User: The target is a double zinc ribbon protein from Planctomycetota.

Target sequence: MLTIGTCRLCGAGPLGLRRCGVCRRVVVLCDECDAAWPTADTGVRPTYSIEGDMPCPGCRASLVSDGSGWATRDEALEASWDIPMDGLREVPANDPAPPLRGN

Starting nanobody, numbered sequentially: QVQLQESGGGSVQAGGSLKLSCAASGRTSSLIAIGWFRQAPGQDREFVATIPWDGVAFYADSVKGRFTISRDNAKNTGYLQMNSLKPEDTAVYYCAARPLRRETGSRYYAYWGQGTQVTVSS

Structure prediction before any mutation:
């Protein structure tokens, strides 16, 4: 996945570029704590996942639904905001989380 | 392994206040959030509040403005201050903790307390 840095909210996760499968926005998603921001400004309050729902900050659809994924470099170039393309690093993504369990 | 123990539950009249505590012990350095959930009889468990590492709290709409979540990292303890309590707040309140996914393979609250009863009478 293409990353813009480390999540300040959890202090651990890479901040990946995530494409929403519904609204098609490229957003920022922490691959550890699942917090999401509409742009690289992580100083604003994120959309936060409680039980793996990962709501898109633009349209509230799940960022792990069909048609969603880690943005390609081409998708990042076509995004509605100025992604710092020269500062992007490619890092391994964690495996997709399993579906929520009933406990 | 992390163990959670709630305290501070009890009975109170409507409009009253209670403060819940959640003491965490064991391998607490891997926790990225502490949260509170509640369950009334015959209902599904409901999210109440969570506080991640940097202290930015998130609340369910039903409790915004009345409840305040906080944490003391030095004591490995989370707190839920509940003000302006209503009969609808009557439930068993559970503390829950979310570990690093890289350490447990889980994106979910993996550790749970046994619960503390909160009863709000009219």

Model: All structures and outcomes here are computed predictions, and none has been confirmed by experiment.

User: The first step edits the binder with F58→Y/L100→S. What happens?

Model: F58 is in CDR2 and L100 in CDR3, with unknown contacts because the starting design, our reference, cannot be placed reliably. The pair comes out behind in the prediction. Both edits add hydroxyls, but no dependable structure explains the loss.

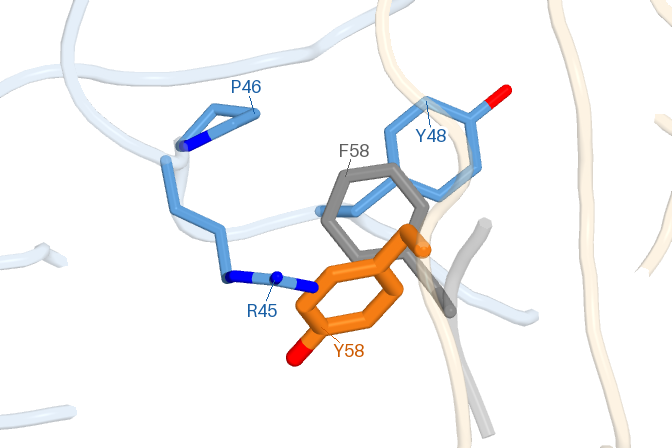
F58→Y is shown with the old side chain gray, the new one orange, and target R45, P46 and Y48 blue. Here and below, any dashes link polar atoms that lie close in one sampled model; the discussion ignores those that don't recur across predictions.

User: What about R98→A/R102→L?

Model: Neither CDR3 arginine has known partners. The result is inferior by the score. Its placement is uncertain, though losing positive charge may matter.

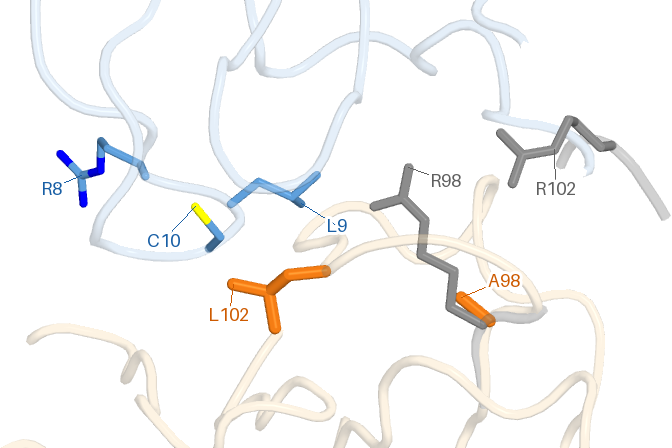
R98→A/R102→L with target R8, L9 and C10, the old binder overlaid on the new pose.

User: And Y108→R?

Model: This CDR3 tyrosine's contacts are unresolved. The prediction is about level, so the reference stays. The added charge does not settle the binder's position.

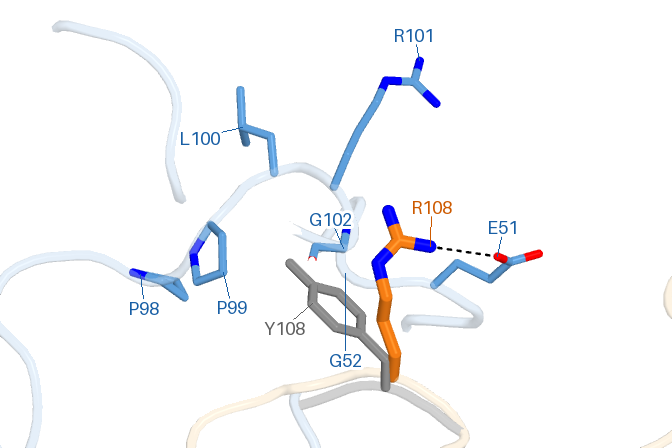
Y108→R with target residues including E51, L100 and R101.

User: How does R98→Y/R107→D fare?

Model: Both CDR3 arginines lack assignable contacts. This step comes out behind, still without a reliable placement. The shift toward negative charge may be unfavorable.

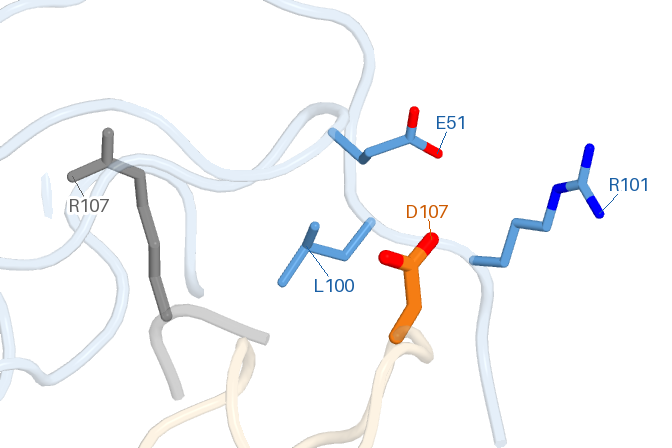
R107→D with target E51, L100 and R101, the old binder overlaid on the new pose.

User: And F58→Y/R98→E?

Model: What either residue touches is unclear. By the score, the pair is inferior. The added hydroxyl and the charge reversal cannot be judged separately.

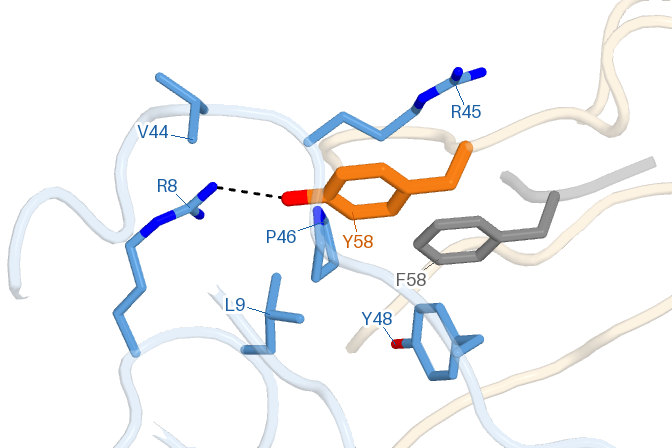
F58→Y with target residues including L9, P46 and Y48.

User: What does R98→T/R102→L do?

Model: These arginines again have no established partners. The design falls behind in the prediction. Placement stays doubtful, and threonine, like alanine, cannot replace the charge.

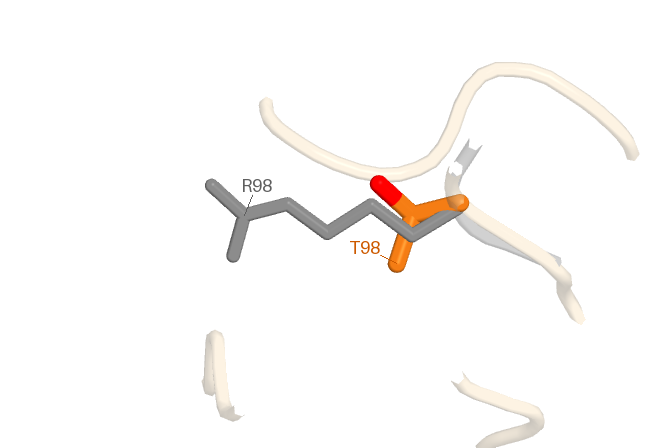
R98→T, with the old binder overlaid on the new pose.

User: Next is F58→W/R107→Y.

Model: Neither old side chain can be located against the target. The variant scores as inferior. A bulkier ring or a lost charge could be responsible.

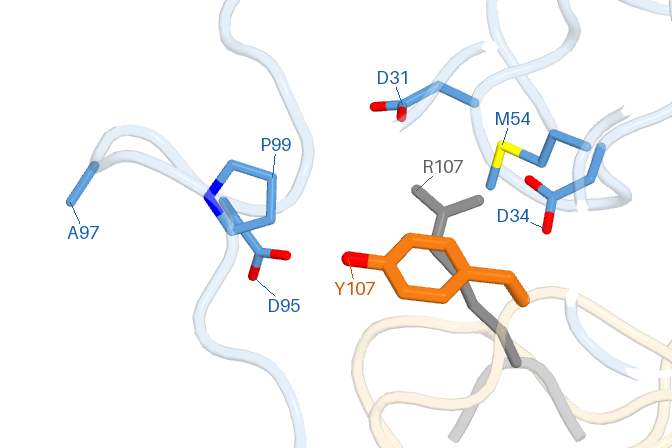
R107→Y with target residues including D31, D34 and M54.

User: What about T50→L/R98→K?

Model: T50 in CDR2, like R98, has no trustworthy contacts. The result is roughly a tie, and neither edit is kept. Lysine preserves the positive charge, which may be why it is tolerated here.

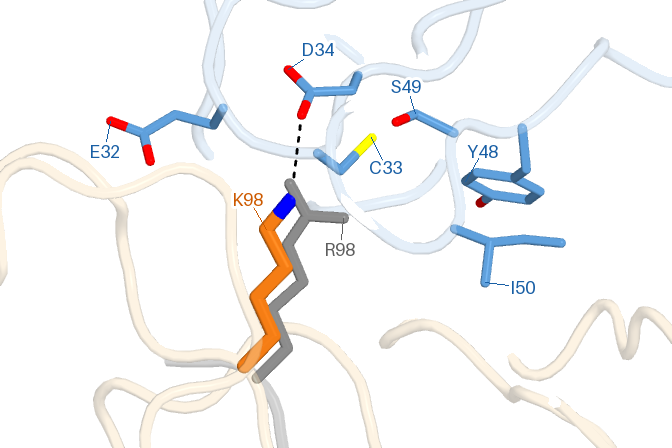
R98→K with target residues including E32, D34 and Y48.

User: And R98→Y alone?

Model: The arginine's partners remain unknown. Tyrosine comes out behind. Despite the uncertain structure, this isolated edit suggests, in line with the other replacements, that position 98 prefers a positive charge.

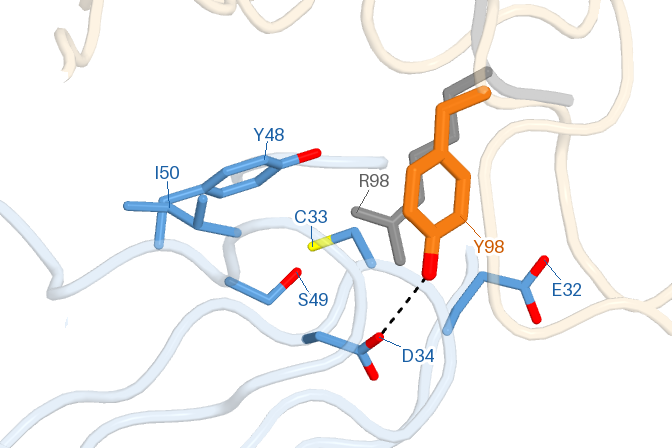
R98→Y with target residues including E32, D34 and Y48.

User: What happens with S106→E/Y108→R?

Model: Both CDR3 residues start without defined contacts. The pair comes out ahead in the prediction and becomes the reference. The binder can now be placed: E106 has no stable partner, and R108 grazes target L100. Since Y108→R alone changes little, E106 seems to matter, by itself or with R108, though the contacts do not show how.

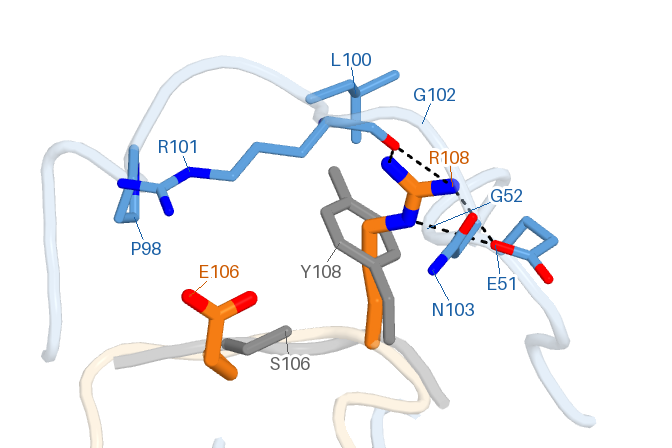
S106→E/Y108→R with target residues including E51, L100 and R101.

User: How about P52→F/D54→G in CDR2?

Model: P52 rests against target L9 and Y48, while D54 touches L9 and shares a backbone hydrogen bond with it. This design is superior by the score, and both edits carry forward.

F52 keeps proline's partners and adds target C33, and G54 retains the backbone bond. Binder Y109 gains target I50, while binder T50, R98 and R102 lose packing against target Y48, C33 and E32, respectively. The ring may fill a hydrophobic patch, and glycine may ease the turn, but neither edit is isolated.

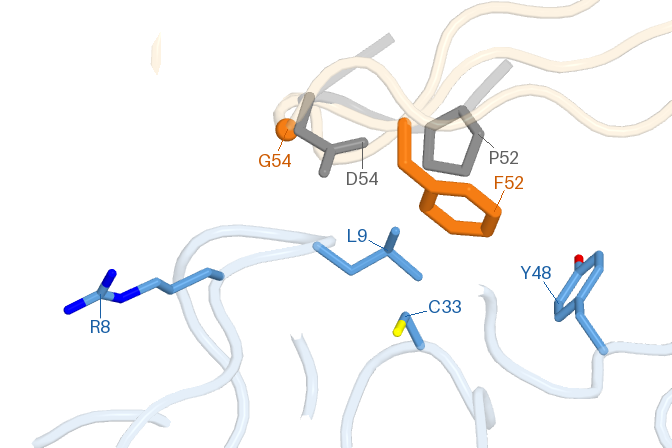
P52→F/D54→G with target R8, L9, C33 and Y48.

User: And T104→G?

Model: T104 in CDR3 makes no lasting target contact. Glycine comes out ahead and joins the reference. It has no steady partner either, so contacts do not explain the gain; the loop may simply bend more easily.

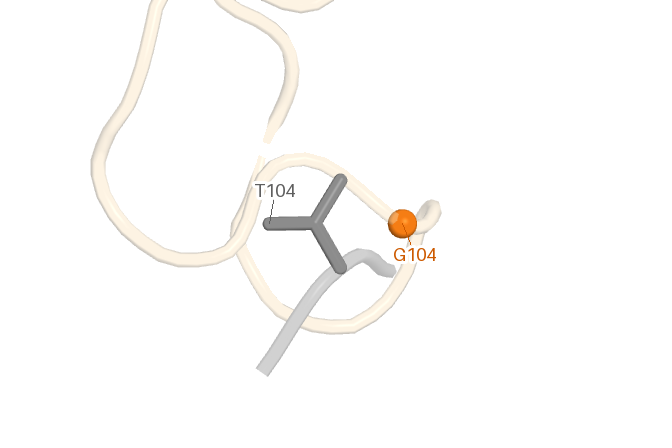
A close view of T104→G.

User: What does G54→S/F58→M do?

Model: G54 bonds backbone to backbone with target L9, and F58 lies against target R45, P46 and Y48. The prediction puts the pair far behind.

S54 still bonds to L9's backbone, but M58 touches only target L9 and P46. Target I50 passes from binder Y109 to F37, and binder F52 gains target C10. Losing either the ring's broad face or glycine's flexibility could be costly.

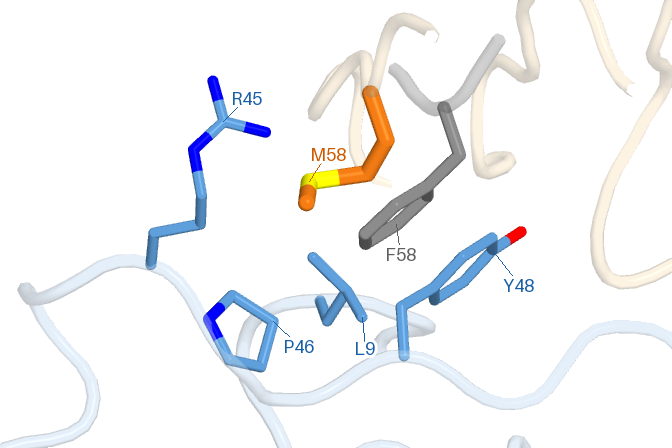
F58→M with target L9, R45, P46 and Y48.

User: Next is E106→M/R107→N.

Model: E106 brushes target R101. R107 forms salt bridges with target D31 and D34, bonds to D31's backbone and leans on target M54. The edited design is inferior by the score.

Neither new residue holds a contact, and the binder shifts. Binder R101 and R108 now pair with target D34, and R101 gains a bond to target E32's backbone while leaving target N94. This apparently fails to replace R107's hold on the acidic patch, though E106→M may contribute.

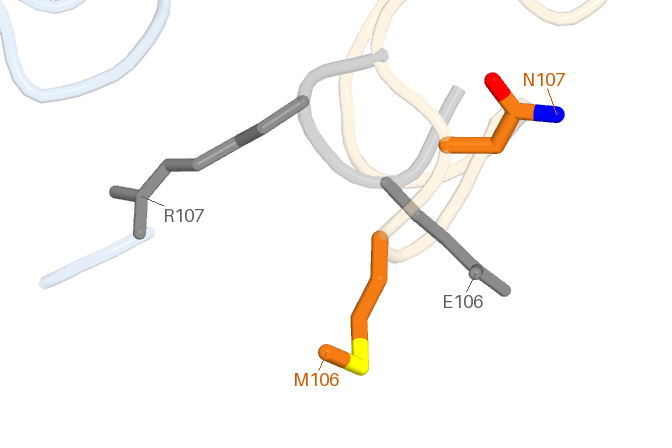
E106→M/R107→N, with the old binder overlaid on the new pose.

User: And F58→M/R101→K?

Model: F58 covers target R45, P46 and Y48. Binder R101 makes salt bridges and hydrogen bonds with target D31 and E32, and touches target N94. This step comes out far behind.

The binder moves, and M58 trades target R45 for L9. K101 keeps hydrogen bonds to D31 and E32, but its salt bridge is to target D34. Among other rearrangements, binder A57 and R107 lose hydrogen bonds to target R45 and D31. Lysine may not reproduce arginine's branched bonding, but the missing ring is an equally plausible cause.

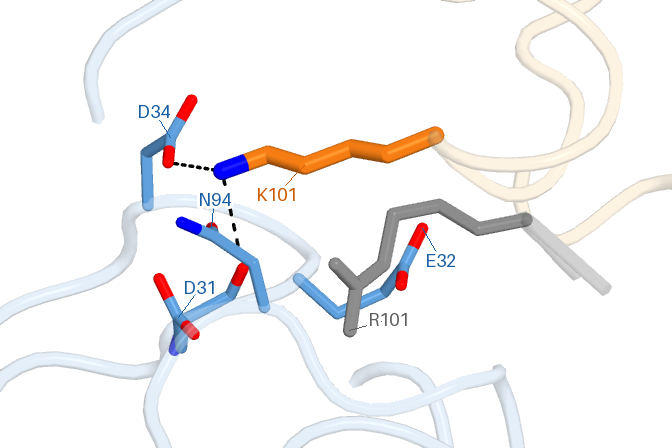
R101→K with target D31, E32, D34 and N94.

User: What about A57→V/P99→Y?

Model: A57's backbone bonds to target R45, and P99 in CDR3 skims target E32. By the score, the pair is far inferior.

V57 only grazes R45, and Y99 finds no steady partner. Binder R107 loses its bonds to target D31, although binder R102 gains a salt bridge with E32. Extra bulk or the loss of proline's rigidity may distort the loops.

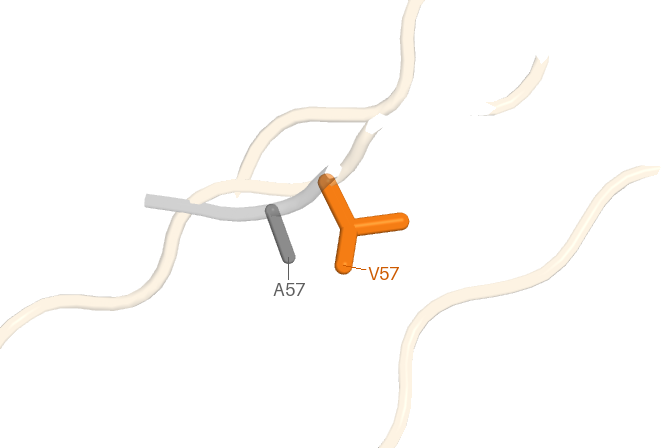
A close view of A57→V.

User: How does L100→Y fare?

Model: Binder L100 sits against target E32. Tyrosine lands far behind in the prediction. It keeps E32, reaches target A12 and bonds to target C10's backbone, while binder R107 and R108 gain packing. However, binder R98 loses its hydrogen bond to target Y48, so the larger ring may disturb a more valuable arrangement.

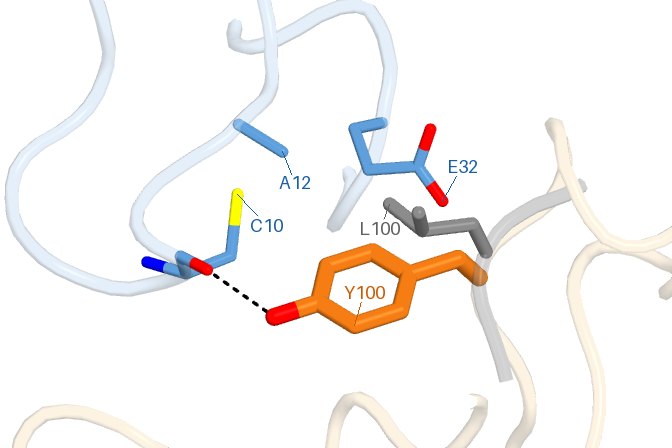
L100→Y with target C10, A12 and E32.

User: And Y109→N?

Model: Y109 in CDR3 presses on target I50. The edit is inferior by the score. N109 just brushes target L100, binder F37 takes up I50, and binder R107 leaves target M54. A small polar amide probably covers isoleucine less well than a ring does.

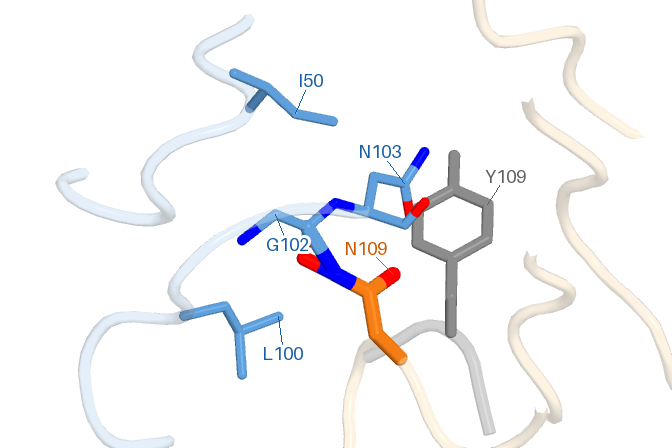
Y109→N with target I50, L100, G102 and N103.

User: What happens with V56→L/F58→L?

Model: V56 touches target L9, and F58 spans target R45, P46 and Y48. The pair comes out far behind. L56 adds P46, but L58 keeps only Y48, and binder A57 loses its backbone bond to R45. Leucine may be a poor substitute for the flat ring, or the longer residue 56 may displace the backbone.

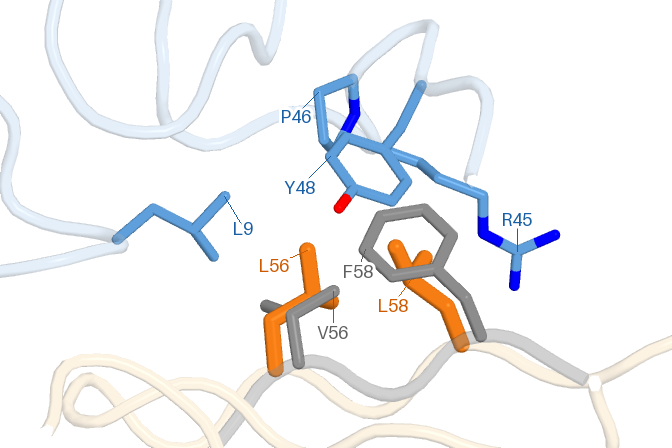
V56→L/F58→L with target L9, R45, P46 and Y48.

User: Which design is best overall?

Model: The one carrying P52→F/D54→G/T104→G/S106→E/Y108→R comes out far ahead of the start, with a moderately confident predicted interface.

Final sequence: QVQLQESGGGSVQAGGSLKLSCAASGRTSSLIAIGWFRQAPGQDREFVATIFWGGVAFYADSVKGRFTISRDNAKNTGYLQMNSLKPEDTAVYYCAARPLRREGGERRYAYWGQGTQVTVSS

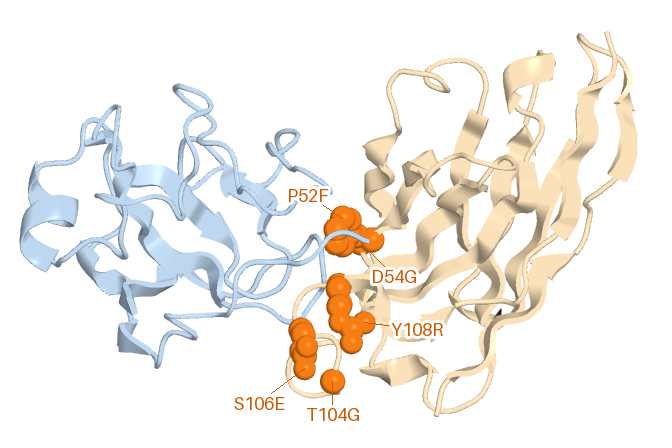
The final complex, with the target pale blue, the binder pale orange and the changed side chains as orange spheres.

User: What does this target want from a binder?

Model: The predictions favor a hydrophobic CDR2 and a positive CDR3. In CDR2, aromatic F52, W53 and F58 cover the target around L9, C10, C33, P46 and Y48, helped by V56, while small G54 and A57 supply backbone hydrogen bonds.

In CDR3, R98, R101 and R107 engage the target's acidic D31, E32 and D34, and Y109 joins framework F47 against target I50. Glycine at binder position 104 and the E106/R108 pair are favored without clear support from contacts.

The predictions argue against removing those positive charges, or placing tyrosine at binder position 100 or asparagine at 109. Every design replacing F58 also falls behind, although always alongside another edit.